# Fitting a nanobody to a DUF1214 surface

How does a binder cover a surface where aromatic rings sit beside arginines and small polar side chains? Rings favor burial, while charged and polar groups need new partners when they lose their water. This site on a DUF1214 domain-containing protein from Pseudomonadota presents that mixture across its strands and loops.

Target sequence: MGALGGEELRPHLASITSRASIHSPEGHRHPLRRGRHPHAGEYKLKVNDVPVGGFWSISVYNADGYFEPNDLNAYSLNNVTAKKDKDCSIEVQFGGCTENSVNCLPIVQGWNYMVRLYRPHKETLDGAWKFPAAMLAK

Starting nanobody (VHH): EVQLVESGGGLVQPGGSLRLSCAASGYTSSIDYMGWYRQAPGKGREFVAAIYNGKILGYADSVKGRFTISRDNSKNTVYLQMNSLRAEDTAVYYCAAEDHQPLDGEYWGQGTQVTVSS

Co-folded model of the target and the binder:
Amino acid sequence: MGALGGEELRPHLASITSRASIHSPEGHRHPLRRGRHPHAGEYKLKVNDVPVGGFWSISVYNADGYFEPNDLNAYSLNNVTAKKDKDCSIEVQFGGCTENSVNCLPIVQGWNYMVRLYRPHKETLDGAWKFPAAMLAK
Amino acid sequence: EVQLVESGGGLVQPGGSLRLSCAASGYTSSIDYMGWYRQAPGKGREFVAAIYNGKILGYADSVKGRFTISRDNSKNTVYLQMNSLRAEDTAVYYCAAEDHQPLDGEYWGQGTQVTVSS
């Protein structure tokens, strides 16, 4: 444990807040008023070998920090329930979700997401390893 | 505003059993993640078990096969059935819950003492 003055880096829950650096098109200065950018857009991240002794999760929120109701009733996923690729990586899609979509979380204007790491290893806490950011795919 | 109240701790002989309960109240949305942690004297707090909407997310290696986490979603109550207790299980056991709505709420109970002693 480094010099922390009260910070807890032990086996309990630790949170990492990651916000999409590029929101849905509604967040872009030009397109919101014009509606010319693709509706919502589609974002992806792919992660493997997340350095946790426990598990991790991703939750998607509206601009106010709440789950936004959707027909898929899909708000969160985690590495225990997510479908893994052949190399054990997990790809998460944000937006463009249908009933047949895999690891897909619906988004709305102003969306953001939070990654929560349970029993994180030191490299996540000191920044040597970073959870991949969601990047615009379409 | 979320409050967690643990119960079921006590003194038990090695090989005995205890069942801990943790009831959540004061919540305004569903609480999806709940779990148990423990802290022995002179040691850091350690993960014991966690559950997400009825799906068990995992156990610490030291308790696998002896402890079982379960949850009554209708009451937002989580349980820890502890069998085959050993002296090294002596600790204060804490319930933890996360309200992922609003954005991030993390709550802890006051703890319940479990003492395993012959």

Every structure and binding outcome described here comes from computational prediction, and none is measured. A script chooses the substitutions, and each candidate is compared with its parent, the best design so far. Numbering runs sequentially along each chain, without an antibody scheme, and residues belong to the nanobody unless assigned to the target.

## 1. Gln101Asn/Glu106Gln

Both positions lie in CDR3, the third binding loop. Gln101 rests against target Phe67 and hydrogen-bonds to its backbone, while Glu106 has no lasting partner.

The pair is predicted to be strongly damaging, and no reliable binding pose emerges. Asparagine keeps the amide but is one carbon shorter, so it may fail to reach that backbone.

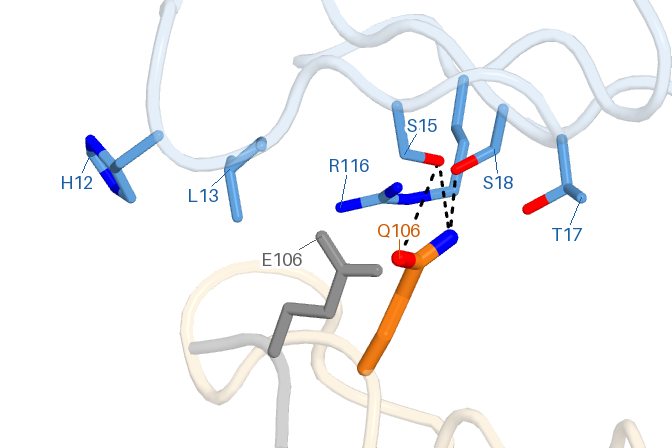
Glu106Gln is shown with the old side chain in gray, the new one in orange, and target residues including Leu13, Thr17 and Arg116 in blue. These views use one predicted model apiece and draw its polar contacts as dashes; a bond that most other predictions lack is treated as absent in the text.

## 2. Leu103Pro/Glu106Gln

Glu106Gln returns with a different CDR3 companion. Leu103 lies against target Tyr61 and Met114 and shares a backbone hydrogen bond with target Gly65.

This candidate is computed to be highly favorable and becomes the parent. Neither new residue holds a steady contact, but the nanobody shifts: framework Phe47 meets target Phe55, while Tyr52 and His100 hydrogen-bond to target Ser76 and Tyr118, respectively. Proline restricts the backbone and may set a better loop shape, although the contributions of the two substitutions cannot be separated.

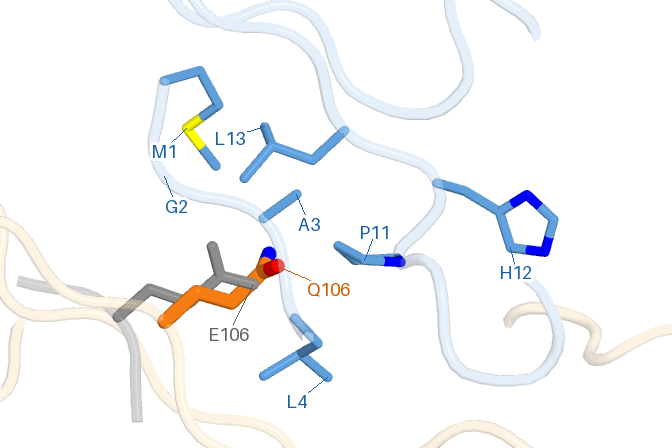
Glu106Gln is shown with target Leu4, Pro11, His12 and Leu13.

## 3. Ser29Phe/Gln106Asp

Neither Ser29 in CDR1 nor Gln106 in CDR3 consistently touches the target in the new parent.

Replacing them is predicted to be severely damaging. The new side chains also find no regular partners, and the pose moves, bringing Ala50 against target Phe55. These contacts do not explain the loss.

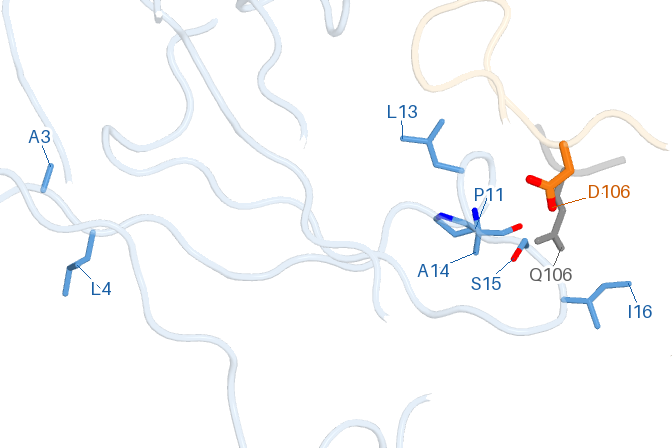
Gln106Asp appears with target Pro11, Leu13, Ser15 and Ile16.

## 4. Gln101Ser/Asp104Asn

Within CDR3, Gln101 holds the backbone of target Phe67, and Asp104 forms a salt bridge with target Arg116.

The result is computed to be very unfavorable, with no dependable pose. Serine may be too short for the backbone bond, and neutral asparagine cannot form a salt bridge. Either loss could be responsible.

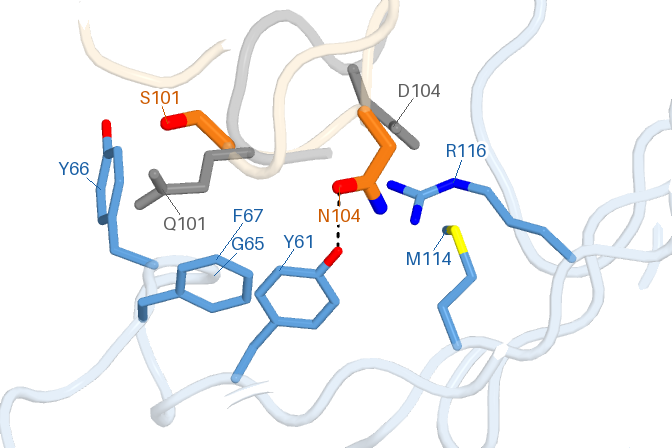
Gln101Ser and Asp104Asn are drawn with target Tyr61, Phe67 and Arg116.

## 5. Gln101Ser/Gln106Asp

Gln101, the partner of target Phe67, again becomes serine. This time Asp104 stays, and the unengaged Gln106 becomes an acid.

This combination is also predicted to be strongly damaging, and its placement is uncertain. Shortening Gln101 is a recurring suspect, but Gln106Asp also appears in candidate 3, so the blame remains open.

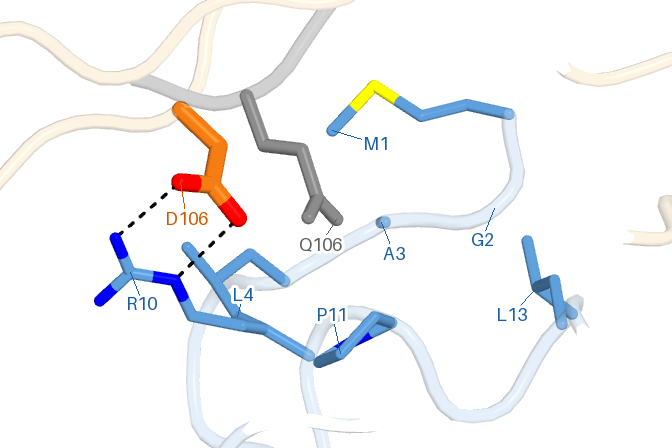
Gln106Asp is shown alongside target Arg10, Pro11 and Leu13.

## 6. Pro102Arg/Gln106Asp

Pro102 in CDR3 sits against target Tyr66, whereas Gln106 has no stable contact.

The candidate is computed to be unfavorable. Arg102 hydrogen-bonds to target Tyr66 and, through its backbone, to target Arg116, while Asp106 meets target His12 and Leu13. The pose shifts, however, and despite further gains, Phe47, Tyr52 and Lys55 lose their respective interactions with target Phe55, Ser76 and Thr81. The new CDR3 contacts apparently do not repay those losses.

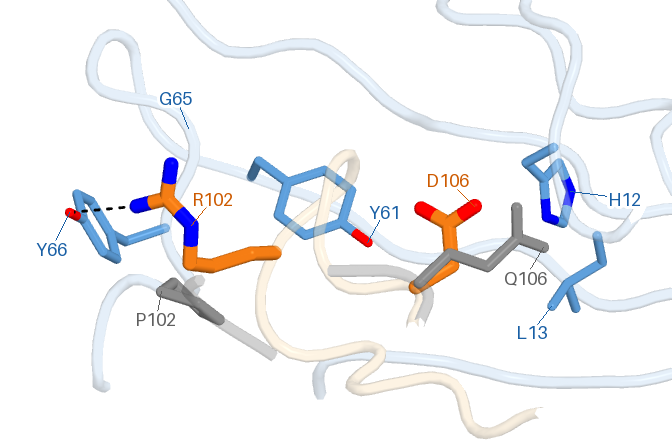
Pro102Arg and Gln106Asp appear with target His12, Leu13 and Tyr66, with the old binder overlaid on the new pose.

## 7. Asp32Asn/Tyr52Phe

Asp32 in CDR1 only grazes target Phe67. Tyr52 in CDR2 leans on target Ser76 and hydrogen-bonds to it.

Together these substitutions are predicted to be advantageous, and both are carried forward. Asn32 remains peripheral. Phe52 gives up the hydrogen bond but lies against target Ser57 as well as Ser76, suggesting that the ring's fit matters more than its hydroxyl. Removing the charge at position 32 may also contribute.

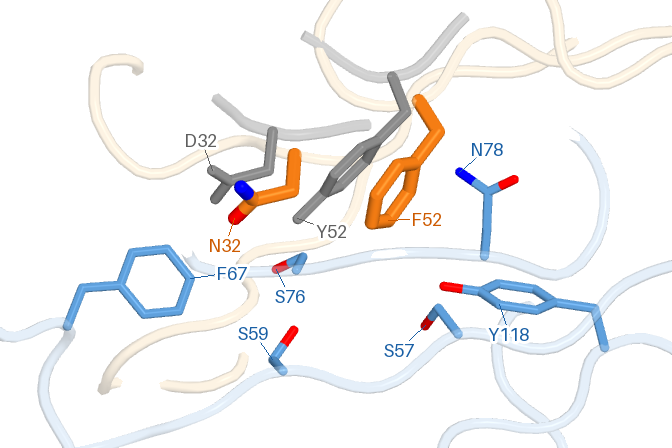
Asp32Asn and Tyr52Phe are drawn with target Ser57, Phe67 and Ser76.

## 8. Leu57Asn/Pro102Arg

In the updated parent, Leu57 of CDR2 nestles among target Phe55, Asn78 and Val80. Pro102 covers target Gly65 and Tyr66.

The exchange is computed to be highly unfavorable. Asn57 retains only target Phe55, and Arg102 loses target Gly65 while its backbone bonds to target Arg116. The binder moves, and Phe52 leaves the target serines for target Phe55. A polar amide probably suits this largely hydrophobic patch poorly, and losing proline may loosen CDR3.

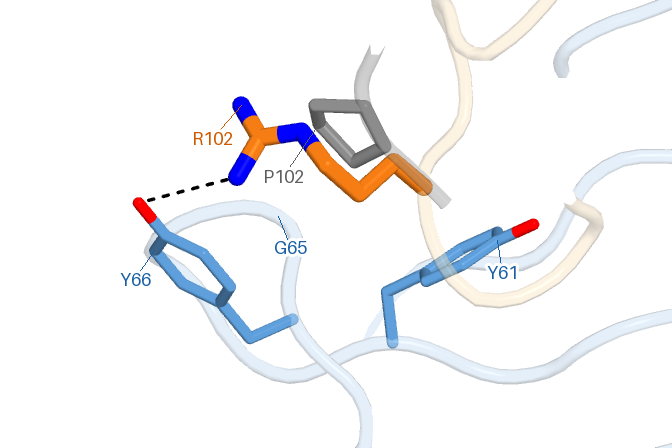
Pro102Arg is shown with target Tyr61, Gly65 and Tyr66.

## 9. Leu57Phe/Asp104Gly

Here Leu57 grows into a ring beside target Phe55 and Val80. Asp104, which in this parent forms salt bridges with target Arg10 and Arg116, loses its side chain.

The effect is predicted to be severely damaging, leaving no trustworthy pose. Glycine removes the charge pairing and adds flexibility, while phenylalanine may crowd its patch. Both are plausible causes.

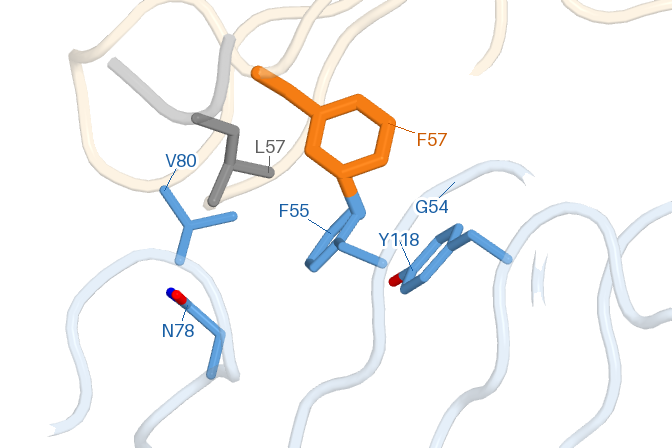
Leu57Phe appears with target Phe55, Asn78 and Val80.

## 10. Ala97Gly/His100Thr

In CDR3, Ala97 brushes target Ile16. His100 lies against target Arg116, hydrogen-bonds to target Tyr118, and uses its backbone to bond to target Tyr61.

These smaller residues are computed to be strongly unfavorable. Gly97 stays marginal, and Thr100 keeps the old contacts except the bond to target Tyr118. Gln101 also loses its backbone partner, although Glu98 gains a salt bridge to target Arg116. Histidine's reach may help organize the loop, or glycine may make it too mobile.

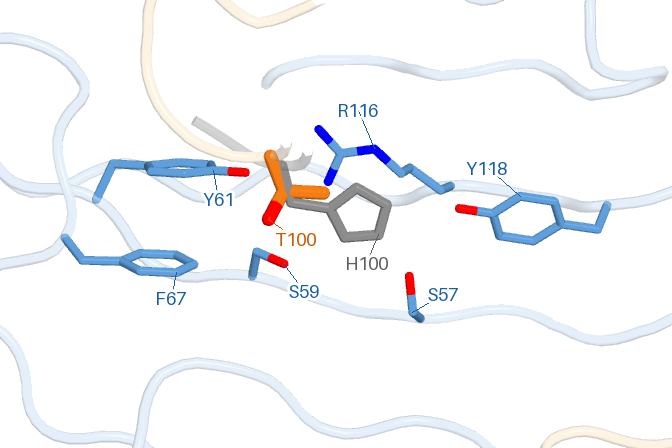
His100Thr is drawn with target Tyr61, Arg116 and Tyr118.

## 11. Tyr33His/Leu57Asn

Tyr33 in CDR1 presses against target Ile16 and Tyr118, while Leu57 occupies the patch around target Phe55.

This pairing is predicted to be very damaging, and no convincing arrangement emerges. Both replacements reduce hydrophobic surface, which may weaken packing in both places.

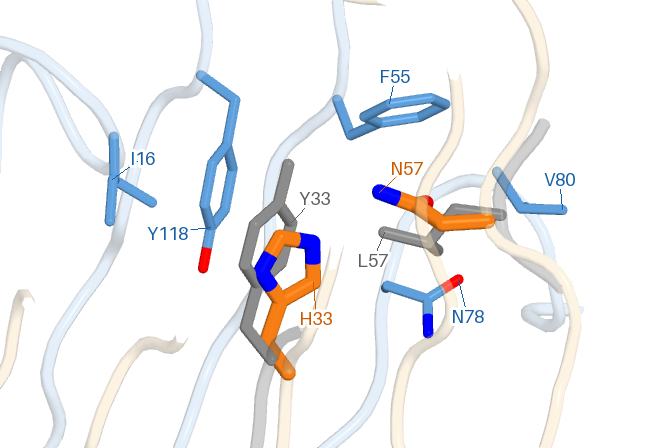
Tyr33His and Leu57Asn are overlaid on the earlier design's pose, with target Ile16, Phe55, Val80 and Tyr118.

## 12. Tyr33Leu/Phe52Leu

Leucine replaces two rings: Tyr33, beside target Ile16 and Tyr118, and Phe52, beside target Ser57 and Ser76.

The outcome is computed to be sharply unfavorable. Leu33 keeps only target Tyr118, and Leu52 merely skims target Ser57 and Asn78. Framework Tyr37 picks up target Ile16, but Asp104 loses its salt bridge to target Arg116. Hydrophobicity alone seems insufficient, and at least one position may need a broad, flat side chain.

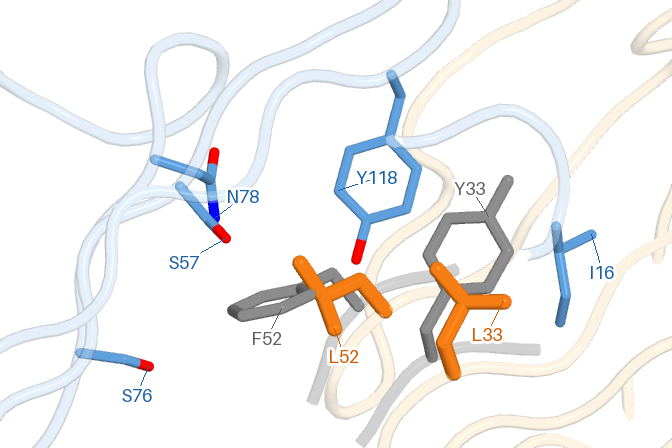
Tyr33Leu and Phe52Leu appear with target Ile16, Ser57, Ser76 and Tyr118.

## 13. Phe52Ser/Glu98Gln

Phe52 covers target Ser57 and Ser76. Glu98 in CDR3 touches target Ile16 and hydrogen-bonds to target Tyr118 and Thr17, including the latter's backbone.

The substitutions are predicted to be highly damaging, with the pose unresolved. Serine removes the ring, and glutamine swaps an acceptor oxygen for a donor group, which could upset the hydrogen-bond network.

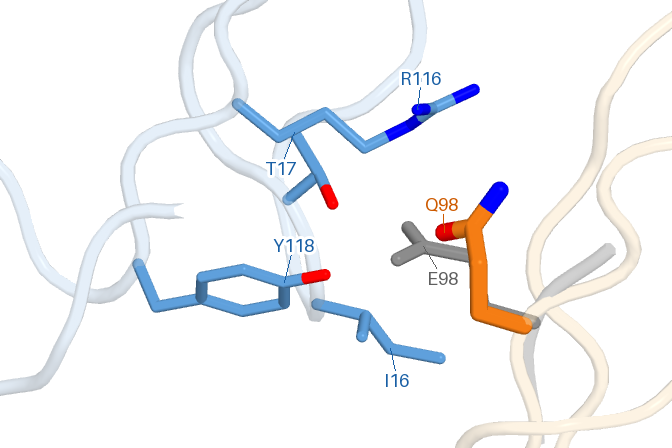
Glu98Gln is superimposed on the earlier design's pose, with target Ile16, Thr17, Arg116 and Tyr118.

## 14. Leu57Phe/Asp99Asn

Leu57 contacts target Phe55, Asn78 and Val80, whereas Asp99 in CDR3 hardly reaches target Arg116.

This candidate is computed to be strongly unfavorable. Phe57 adds target Ser57 and bonds through its backbone to target Asn78, but loses target Val80 as the pose shifts. Asn99 stays at the margin. The larger ring may displace the binder, though the lost charge could matter too.

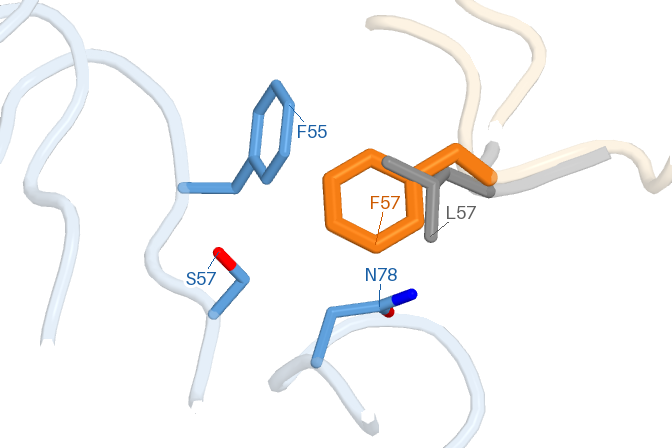
Leu57Phe is shown with target Phe55, Ser57 and Asn78, with the old binder placed on the new pose.

## 15. Asn53Phe/Gly58Phe

These CDR2 residues make only glancing contact, Asn53 with target Ser76 and Gly58 with target Phe55.

Adding the rings is predicted to be severely damaging. Yet Phe53 settles against target Phe67 and Ser76, Phe58 meets target Gly54 and Phe55, and Tyr33 also reaches target Phe55. The contacts offer no explanation, though strain within CDR2 is one possibility.

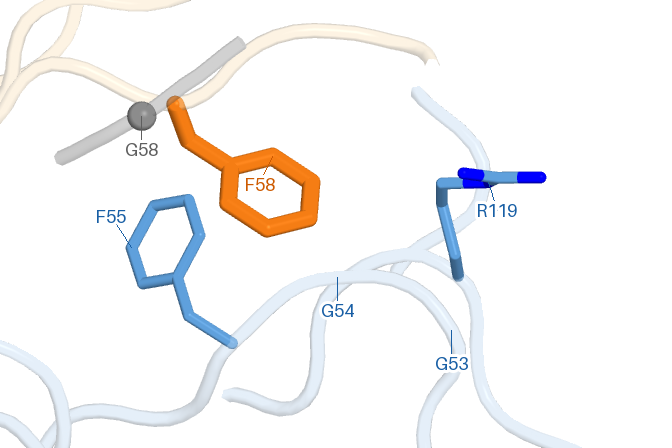
Gly58Phe is drawn with target Gly54, Phe55 and Arg119.

## 16. Ala96Ile/Pro102Lys

Ala96, at the base of CDR3, fits against target Ile16. Pro102 rests on target Gly65 and Tyr66.

The pair is computed to be very unfavorable. Ile96 has no persistent contact, and Lys102 only brushes target Arg116. In the altered pose, Tyr33 and Ala50 reach target Phe55, but Gln101 loses its hydrogen bond to target Phe67 and Asp104 its salt bridge to target Arg116. Extra bulk or the loss of proline may reshape the loop.

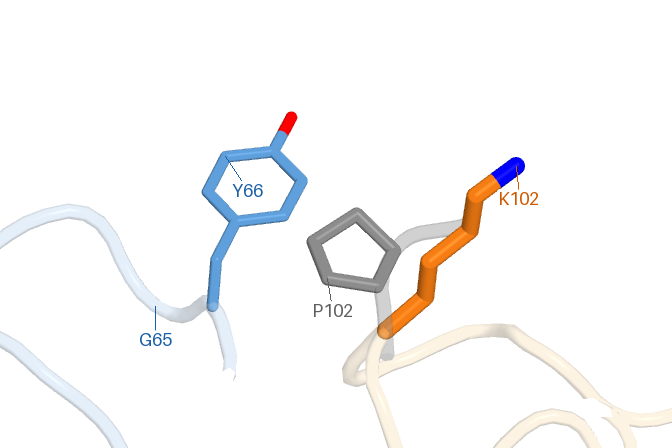
Pro102Lys appears with target Gly65 and Tyr66.

## What this target wants from a binder

The best design is candidate 7, carrying Asp32Asn/Tyr52Phe/Leu103Pro/Glu106Gln. It is computed to be far more favorable than the start, with moderate confidence in its interface.

Final sequence: EVQLVESGGGLVQPGGSLRLSCAASGYTSSINYMGWYRQAPGKGREFVAAIFNGKILGYADSVKGRFTISRDNSKNTVYLQMNSLRAEDTAVYYCAAEDHQPPDGQYWGQGTQVTVSS

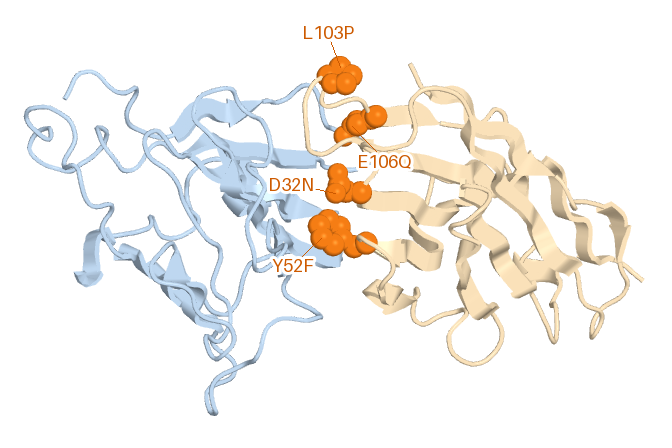
The whole complex shows the target in pale blue and the nanobody in pale orange, with side chains that differ from the start as orange spheres.

The predictions favor a CDR3 with well-placed polar groups: acidic Asp104 for target Arg10 and Arg116, Glu98 for target Thr17 and Tyr118, His100 for target Tyr118, and the long amide of Gln101 for the backbone of target Phe67. Prolines at 102 and 103 may hold these in position. In the final model, neutral Gln106 also engages target Leu13, Ile16 and Thr17, while small Ala96 and framework Trp108 help cover target Ile16.

Around that loop, the models prefer aromatic rings at 33 and 52 and a medium-sized hydrophobic leucine at 57, supported by Phe47 on target Phe55 and Lys55 on target Thr81.

Because the substitutions come in pairs, each preference is an inference. Taken together, the predictions argue against shortening Gln101, neutralizing Glu98 or Asp104, placing aspartate at 106, replacing Pro102 with a long basic residue, or adding bulk to CDR2. They favor preserving the fit of the whole interface over collecting extra contacts.